Substitutions in a nanobody modelled against cytochrome C

The target is cytochrome C from Desulfuromonadales.

Target sequence: MNKSILFFSLFFLLAVQGQANEAPSLSLGKTLFESTELGSKGKSCQTCHSQGKGLDMIGDFNDEELKDIINACLRDALGGKLISVESQEMVALLAYVRKFQKR

Starting nanobody, numbered sequentially like the target rather than by an antibody scheme: QVQLVESGGGLVQAGGSLRLSCAASGRTRGISKMGWFRQAPGKEREFVAVVAVFSDWTDYAHSVKGRFTISRDNAKNTVYLQMNSLKPEDTAVYYCAVTYYRSLTSEPDYWGQGTQVTVSS

Here is the predicted structure of the unmutated complex.
């Protein structure tokens, strides 16, 4: 006669939800816009674009184009590395920069 | 493709001035910056000046700061180089260059044919 011993492991691992998504943050976008740490030249986006100076024409560009333009300015003016166009950082920067758009 | 047409080169006495122009046509959407390089006989091509299309950002080679001024007219896709206080060392072929915003580097993507600037002493 075989008696099966049922061991139910009662270890309920609390599933730590991995970070599925972080919504774009205007606060993060502002922090990145003002940061002098994005590049090697000690400058920020705000150094050239304080109070949105020169950004009123960005309504001519879709989001994909504007992300590439942001990366070009980061590369050239700040001496920084390109930011992934899908990153939270890029999405936040884009959202913040769009606040200066006048259409 | 993009076409780059330089003009304004020539012969000038030391201490004089010249204004170079470069007009871009054809594929001009997506140009992120326009600038100037130069090449003297027997030397490597060197950076002179650049201006961004999407901001007021400019940069200059140390050897020309305070003497040369770059500017742009975005409506005409044209960049200008005002060269003042010219020295014989400024003698070179001057090349217009453009970089697109999708380029992976800051290096130029396209070059003009060049215009000769000769500064006599």
């Amino acid at each position: 006669m075989n008696k099966s011993i049922l061991f139910f492991s009662l270890f309920f691992l609390l599933a730590v939800q991995g970070q599925a998504n972080e919504a774009p943050s205007l606060s993060l976008g502002k922090t990145l816009f003002e940061s002098t740490e994005l590049g090697s030249k000690g400058k920020s986006c705000q150094t050239c674009h304080s109070q949105g100076k020169g950004l009123d024409m960005i309504g001519d560009f879709n989001d994909e184009e504007l992300k590439d333009i942001i990366n070009a300015c980061l590369r050239d003016a700040l001496g920084g590395k390109l930011i992934s166009v899908e990153s939270q950082e890029m999405v936040a920067l884009l959202a913040y920069v769009r606040k200066f758009q006048k259409r | 493709q993009v076409q780059l047409v330089e003009s304004g080169g020539g012969l000038v006495q030391a201490g004089g001035s010249l204004r170079l122009s470069c007009a871009a046509s054809g594929r001009t959407r997506g140009i992120s910056k326009m600038g100037w390089f130069r090449q003297a006989p027997g030397k490597e091509r060197e950076f002179v000046a650049v201006v961004a299309v999407f901001s007021d950002w400019t940069d200059y080679a140390h050897s020309v700061k305070g003497r040369f001024t770059i500017s742009r007219d975005n409506a005409k896709n044209t960049v200008y180089l005002q060269m003042n206080s010219l020295k014989p060392e400024d003698t070179a072929v001057y090349y217009c260059a453009v970089t697109y915003y999708r380029s992976l580097t800051s290096e130029p993507d396209y070059w003009g044919q060049g215009t000769q600037v000769t500064v006599s002493s």

All structures and binding outcomes described here are computed predictions, and none comes from an experiment.

Round 1 makes L104I in the binder's CDR3, which is expected to leave the strength of the complex about unchanged. Leucine only grazes the target's R75 and L82, and isoleucine does the same. The two are alike in size and hydrophobicity, and such a loose contact seems indifferent to where the side chain branches. The starting design remains the parent.

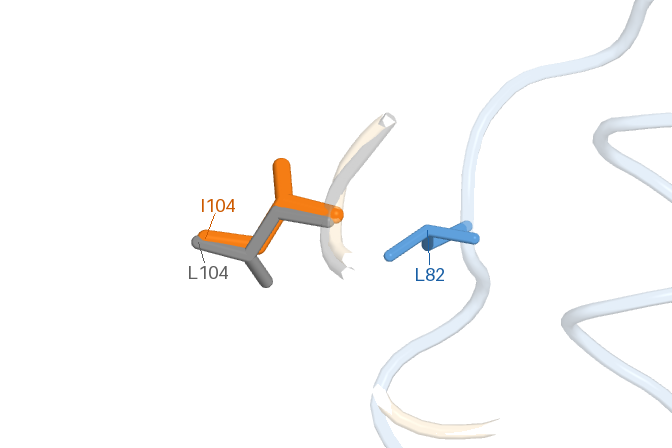
L104I near the target's L82, with the old side chain in gray, the new one in orange and target residues in blue. Each close-up shows one of several predicted models, with close polar atoms joined by dashes; the text counts only contacts that most of the models share.

For round 2, S106G in CDR3, the prediction is improved binding. Serine hydrogen-bonds to the target's D76, whereas glycine only brushes R75 and D76. Elsewhere, binder Y101 gains packing against target E65, while binder S32 loses its hydrogen bond to target R75 and binder K33 comes close to that like-charged arginine. Removing the side chain may let the loop settle against the target's helix well enough to outweigh these costs. The S106G design becomes the parent.

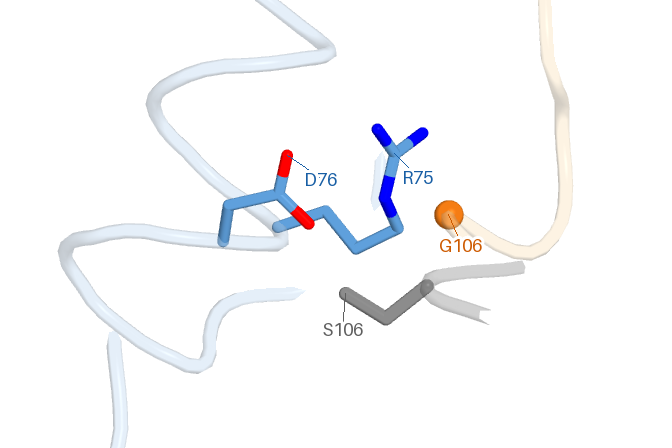
S106G beside the target's R75 and D76.

With D56S in CDR2, in round 3, affinity will probably stay about the same. Aspartate forms a salt bridge with K53 in a target loop, and serine gives this up for a faint contact with the target's C48. The bridge appears to be worth little, as is common for ion pairs that compete with water. The parent keeps D56.

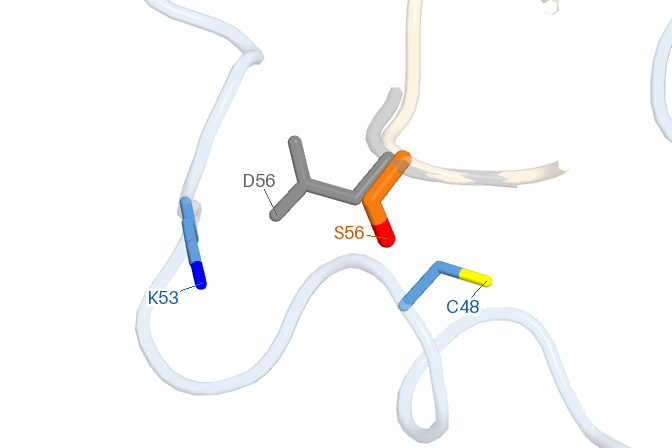
D56S with the target's C48 and K53.

Round 4 introduces S55L in CDR2, which is expected to weaken the complex greatly. Serine lies lightly against the target's C48 and H49, but with leucine no reliable binding pose emerges. There are thus no new contacts to interpret, though a branched hydrophobic side chain may be too bulky for this spot. S55 is retained.

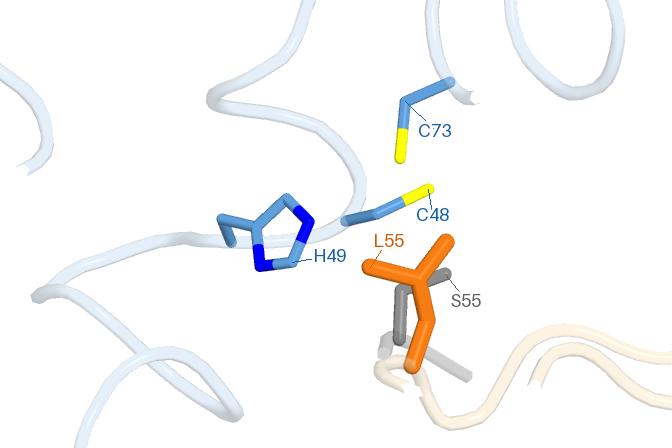
S55L near the target's C48, H49 and C73.

The predicted result of round 5, G106R in CDR3, is much poorer binding. Glycine sits just within reach of the target's R75 and D76, and the arginine variant cannot be placed on the target with confidence. Although arginine could in principle pair with D76, it also brings considerable bulk and a positive charge next to R75. The parent is unchanged.

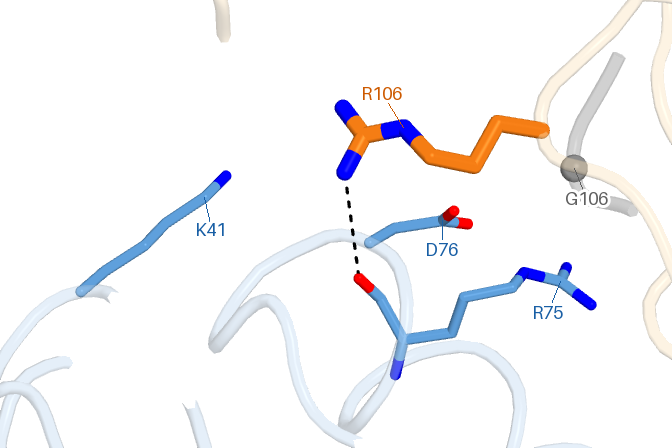
G106R with the target's K41, R75 and D76.

When round 6 makes G106F at the same position, affinity is likely to fall steeply. Glycine's light contact with the target's R75 and D76 again gives way to an uncertain pose. Phenylalanine is uncharged, so the shared result points to size, or to the loss of glycine's backbone freedom, more than to repulsion. The substitution is discarded.

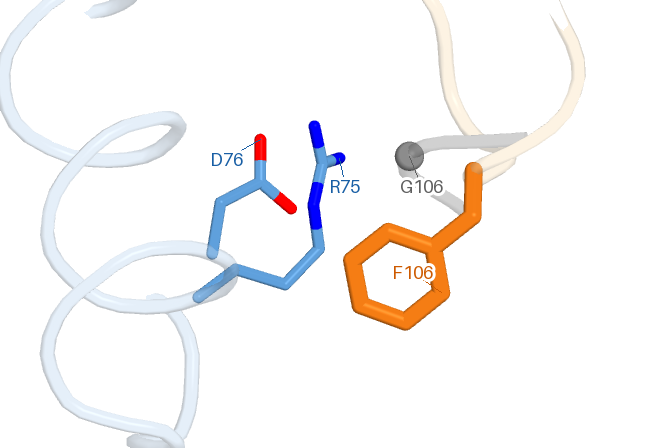
G106F beside the target's R75 and D76.

Round 7 tests G106N, which is expected to weaken the complex. Asparagine forms a hydrogen bond to the target's R75, where glycine merely skims R75 and D76. As with the original serine, a hydrogen bond from this position apparently does not repay the cost of accommodating a side chain. G106 stays.

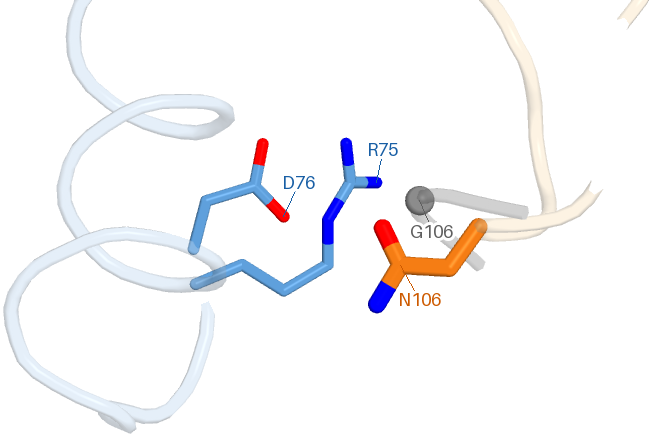
G106N beside the target's R75 and D76.

For round 8, G30S in CDR1, the computed outcome is improved binding. Neither glycine nor serine makes a persistent contact with the target, so the contacts do not explain the gain. Serine restricts the backbone more than glycine and might steady the loop that carries the binder's R29. G30S joins S106G in the parent.

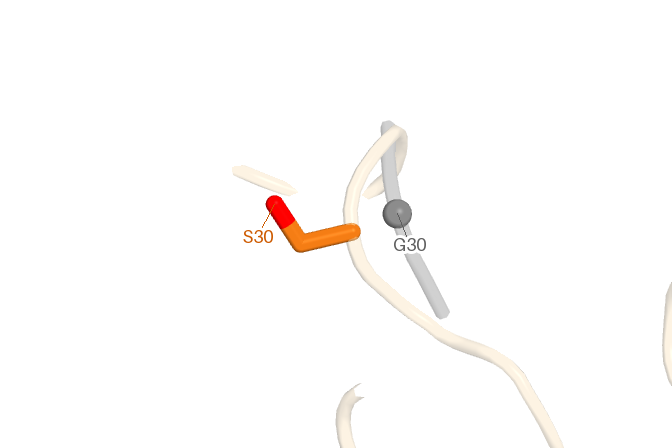
G30S, with no target residue close enough to be drawn.

With Y101F in CDR3, in round 9, affinity will probably decrease. Tyrosine packs against the target's helical E65, D68 and I69. Phenylalanine keeps D68 and I69, exchanges E65 for A72 and adds a backbone hydrogen bond to target R75, while binder S32 regains its own hydrogen bond to R75. The hydroxyl may help hold the ring toward the polar E65, an arrangement that seems to matter more than the added bonds. Y101 is retained.

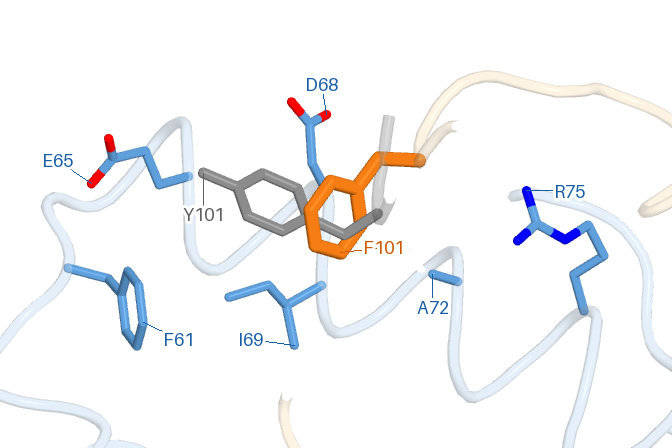
Y101F among the target's F61, E65, D68, I69, A72 and R75.

Round 10 makes K33H in CDR1, which is expected to weaken the complex severely. Lysine packs against the target's D76 and forms a salt bridge with it, whereas the histidine variant yields no dependable pose. Histidine is shorter and mostly neutral at physiological pH, so it probably cannot supply the same charge at the same distance. The parent keeps K33.

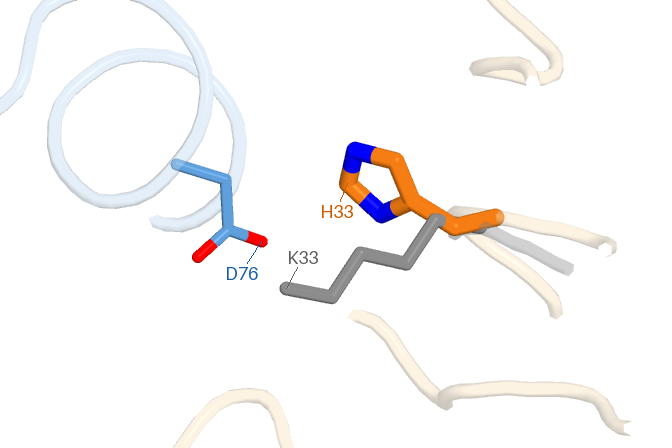
K33H with the target's D76.

For round 11, G106Q in CDR3, the prediction is much poorer binding. Glutamine packs against the target's R75, replacing glycine's marginal contact with R75 and D76. Glycine has now fared better here than serine, asparagine, glutamine, phenylalanine and arginine, with the largest losses for the three biggest. This suggests that the loop needs a close approach or an unusually flexible backbone. G106 again stays.

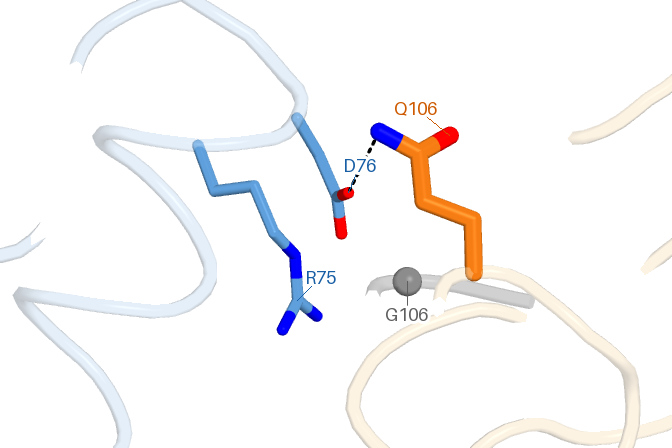
G106Q beside the target's R75 and D76.

With W57R in CDR2, in round 12, affinity is likely to drop sharply. Tryptophan packs against the target's D76 and A77, while arginine leaves both and only grazes C48. The wider interface shifts as well. Binder F54 gains packing on target L55 and I58, and binder Y101 moves from target E65 to A72. Binder R29 no longer packs on target F61, and binder D56 loses its bridge to target K53. The broad indole ring seems to brace the pose in a way that a flexible, charged chain cannot. W57 is retained.

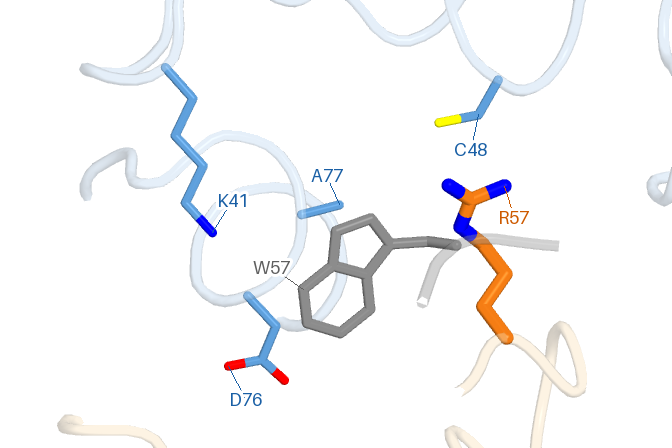
W57R with the target's K41, C48, D76 and A77.

Round 13 introduces R29N in CDR1, which is expected to weaken the complex. In the parent, arginine hydrogen-bonds to the backbone of the target's D60, packs against F61 and forms a salt bridge with E65. Asparagine keeps only a slight touch on F61, presumably because it lacks both the reach and the charge for this acidic patch. The parent keeps R29.

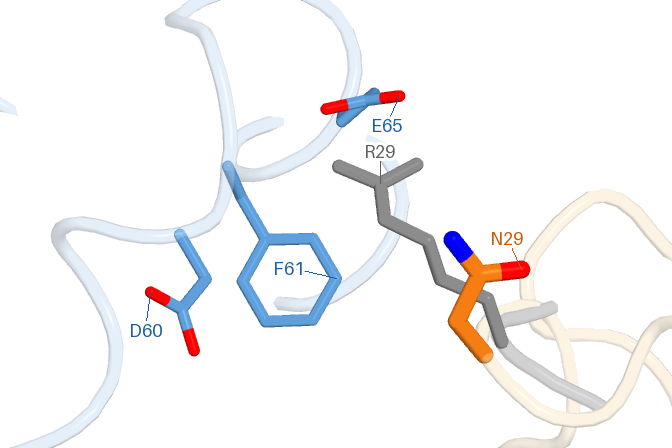
R29N with the target's D60, F61 and E65.

The predicted result of round 14, W57H in CDR2, is much poorer binding. Tryptophan's packing on the target's D76 and A77 disappears, and histidine finds no lasting contact in its place. The bridge from binder D56 to target K53 also breaks, although round 3 suggests that this alone costs little. Together with W57R, the result implies that the site needs tryptophan's large, flat surface and that a small polar ring is insufficient. The substitution is discarded.

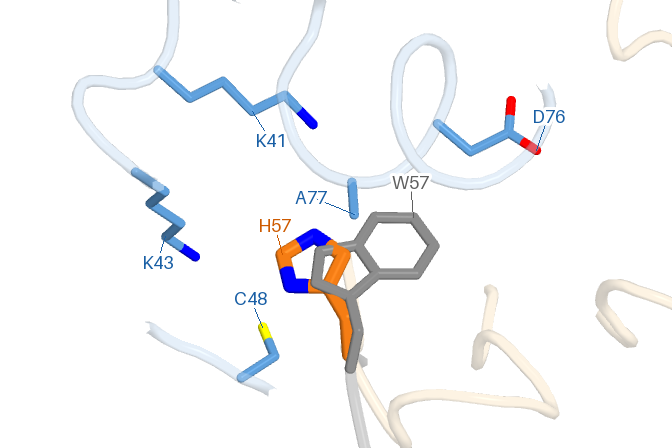
W57H with the target's K41, K43, C48, D76 and A77.

When round 15 makes S55R in CDR2, affinity will probably fall a long way. Serine lightly touches the target's C48 and H49, but arginine holds no stable contact. Binder Y101 also leaves target E65, packing on A72 and making a backbone hydrogen bond to R75, much like the shift seen with Y101F. A long side chain that does not fit at position 55 may displace the binder as a whole. S55 stays.

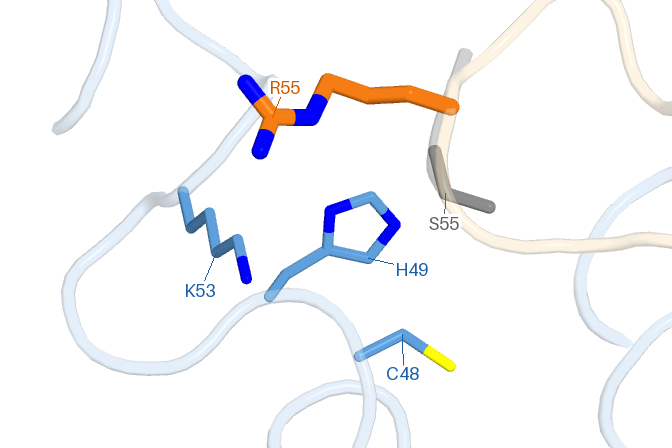
S55R near the target's C48, H49 and K53.

Round 16 tests L104G in CDR3, which is expected to weaken the complex. Glycine, like leucine, is only marginally in touch with the target's R75 and L82, so the contacts offer no explanation. Since isoleucine is tolerated, a hydrophobic side chain here may support the shape of the loop, which glycine would loosen. L104 is retained.

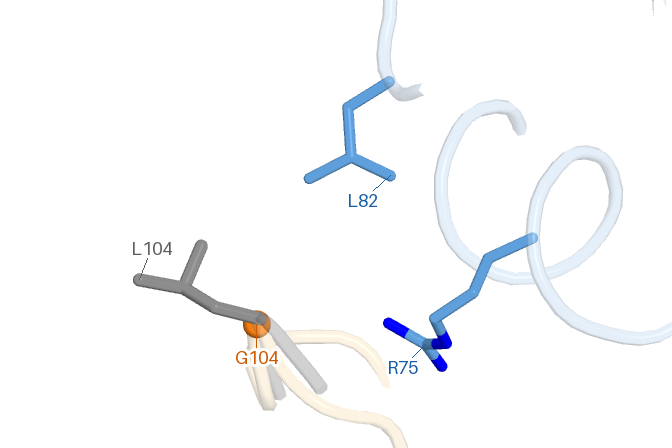
L104G near the target's R75 and L82.

For round 17, A52G in CDR2, the prediction is improved binding. Neither residue is in sustained contact with the target, so any benefit is presumably indirect. Losing the methyl group may let CDR2 adjust, and in the resulting model binder S55 packs against the target's H49, which it previously only brushed. A52G is carried into the parent alongside G30S and S106G.

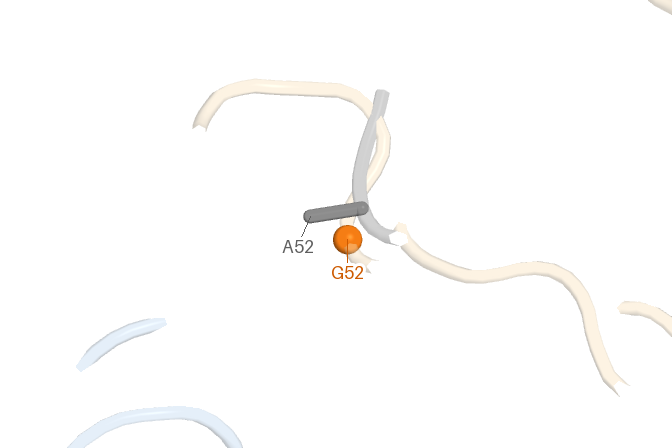
A52G, with no target residue near enough to be drawn.

With S55Q in CDR2, in round 18, affinity will probably decrease. Serine packs on the target's H49, and glutamine packs on both C48 and H49, while binder D56 loses its bridge to target K53. That bridge appeared dispensable earlier, so the likelier cause is that the longer side chain crowds the loop despite its added contact. The parent keeps S55.

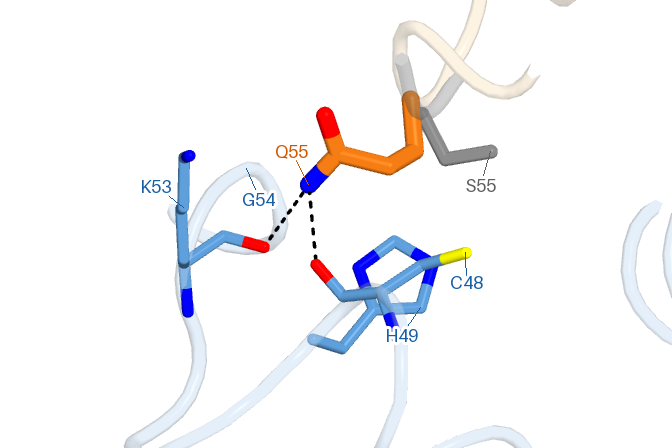
S55Q with the target's C48, H49, K53 and G54.

Round 19 makes S55G, which is expected to weaken the complex greatly. Serine's packing on the target's H49 is lost, and glycine makes no consistent contact. Binder D56 abandons target K53 to pack against and hydrogen-bond with H49, binder S32 hydrogen-bonds to target R75, and binder Y101 loses its packing on target E65. Since larger and smaller residues both fare worse, serine seems to match the space beside H49 and help set the loop's shape. The substitution is discarded.

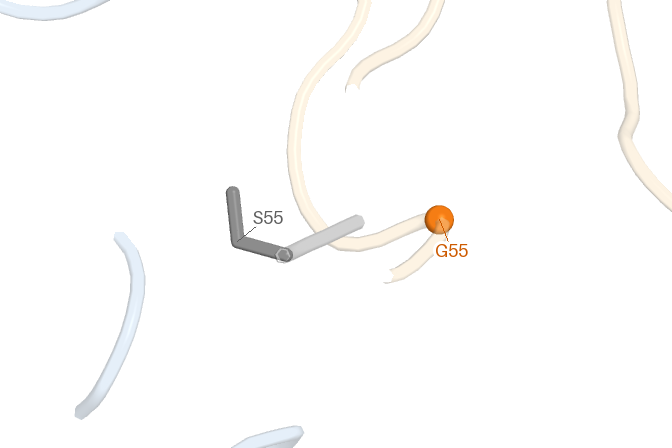
S55G, with the old binder laid onto the new pose and no target residue close enough to be drawn.

The best design overall is the parent from round 17, which carries G30S, A52G and S106G. It is predicted to bind far better than the starting nanobody, and its interface is modelled with confidence.

Final sequence: QVQLVESGGGLVQAGGSLRLSCAASGRTRSISKMGWFRQAPGKEREFVAVVGVFSDWTDYAHSVKGRFTISRDNAKNTVYLQMNSLKPEDTAVYYCAVTYYRSLTGEPDYWGQGTQVTVSS

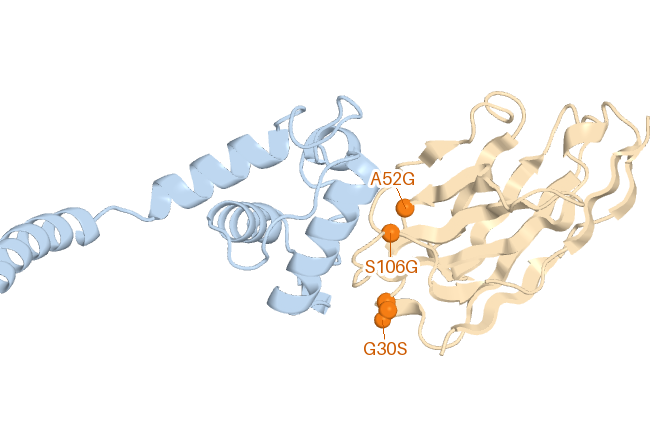
The whole final complex, with the target in pale blue, the binder in pale orange and the side chains that differ from the start as orange spheres.

The predictions favor a binder that meets the target's acidic helical surface with long, positively charged side chains and large aromatic rings. Binder K33 pairs with target D76, and binder R29 reaches target D60, F61 and E65. Binder W57 covers target D76 and A77, and binder Y101, with its hydroxyl intact, lies along target E65, D68 and I69. The final model also packs binder F54 on target M57, F61 and I69, pairs binder R102 with target D68, and places a backbone hydrogen bond between binder S103 and target R75, although none of these positions is tested by substitution.

Around these contacts, the models prefer small residues in the binder: glycine at 106 facing the target's R75 and D76, serine at 55 against the target's H49, and serine at 30 and glycine at 52, which seem to act through loop shape. Binder position 104 accepts leucine or isoleucine, and the salt bridge from D56 appears optional. The predictions disfavor any side chain at 106, enlarging or removing the serine at 55, glycine at 104, shorter neutral residues at 29 or 33, and the loss of the tryptophan at 57 or the tyrosine hydroxyl at 101. An added hydrogen bond or packing contact is not in itself a sign of better predicted binding, particularly when it comes with Y101 slipping away from the target's E65.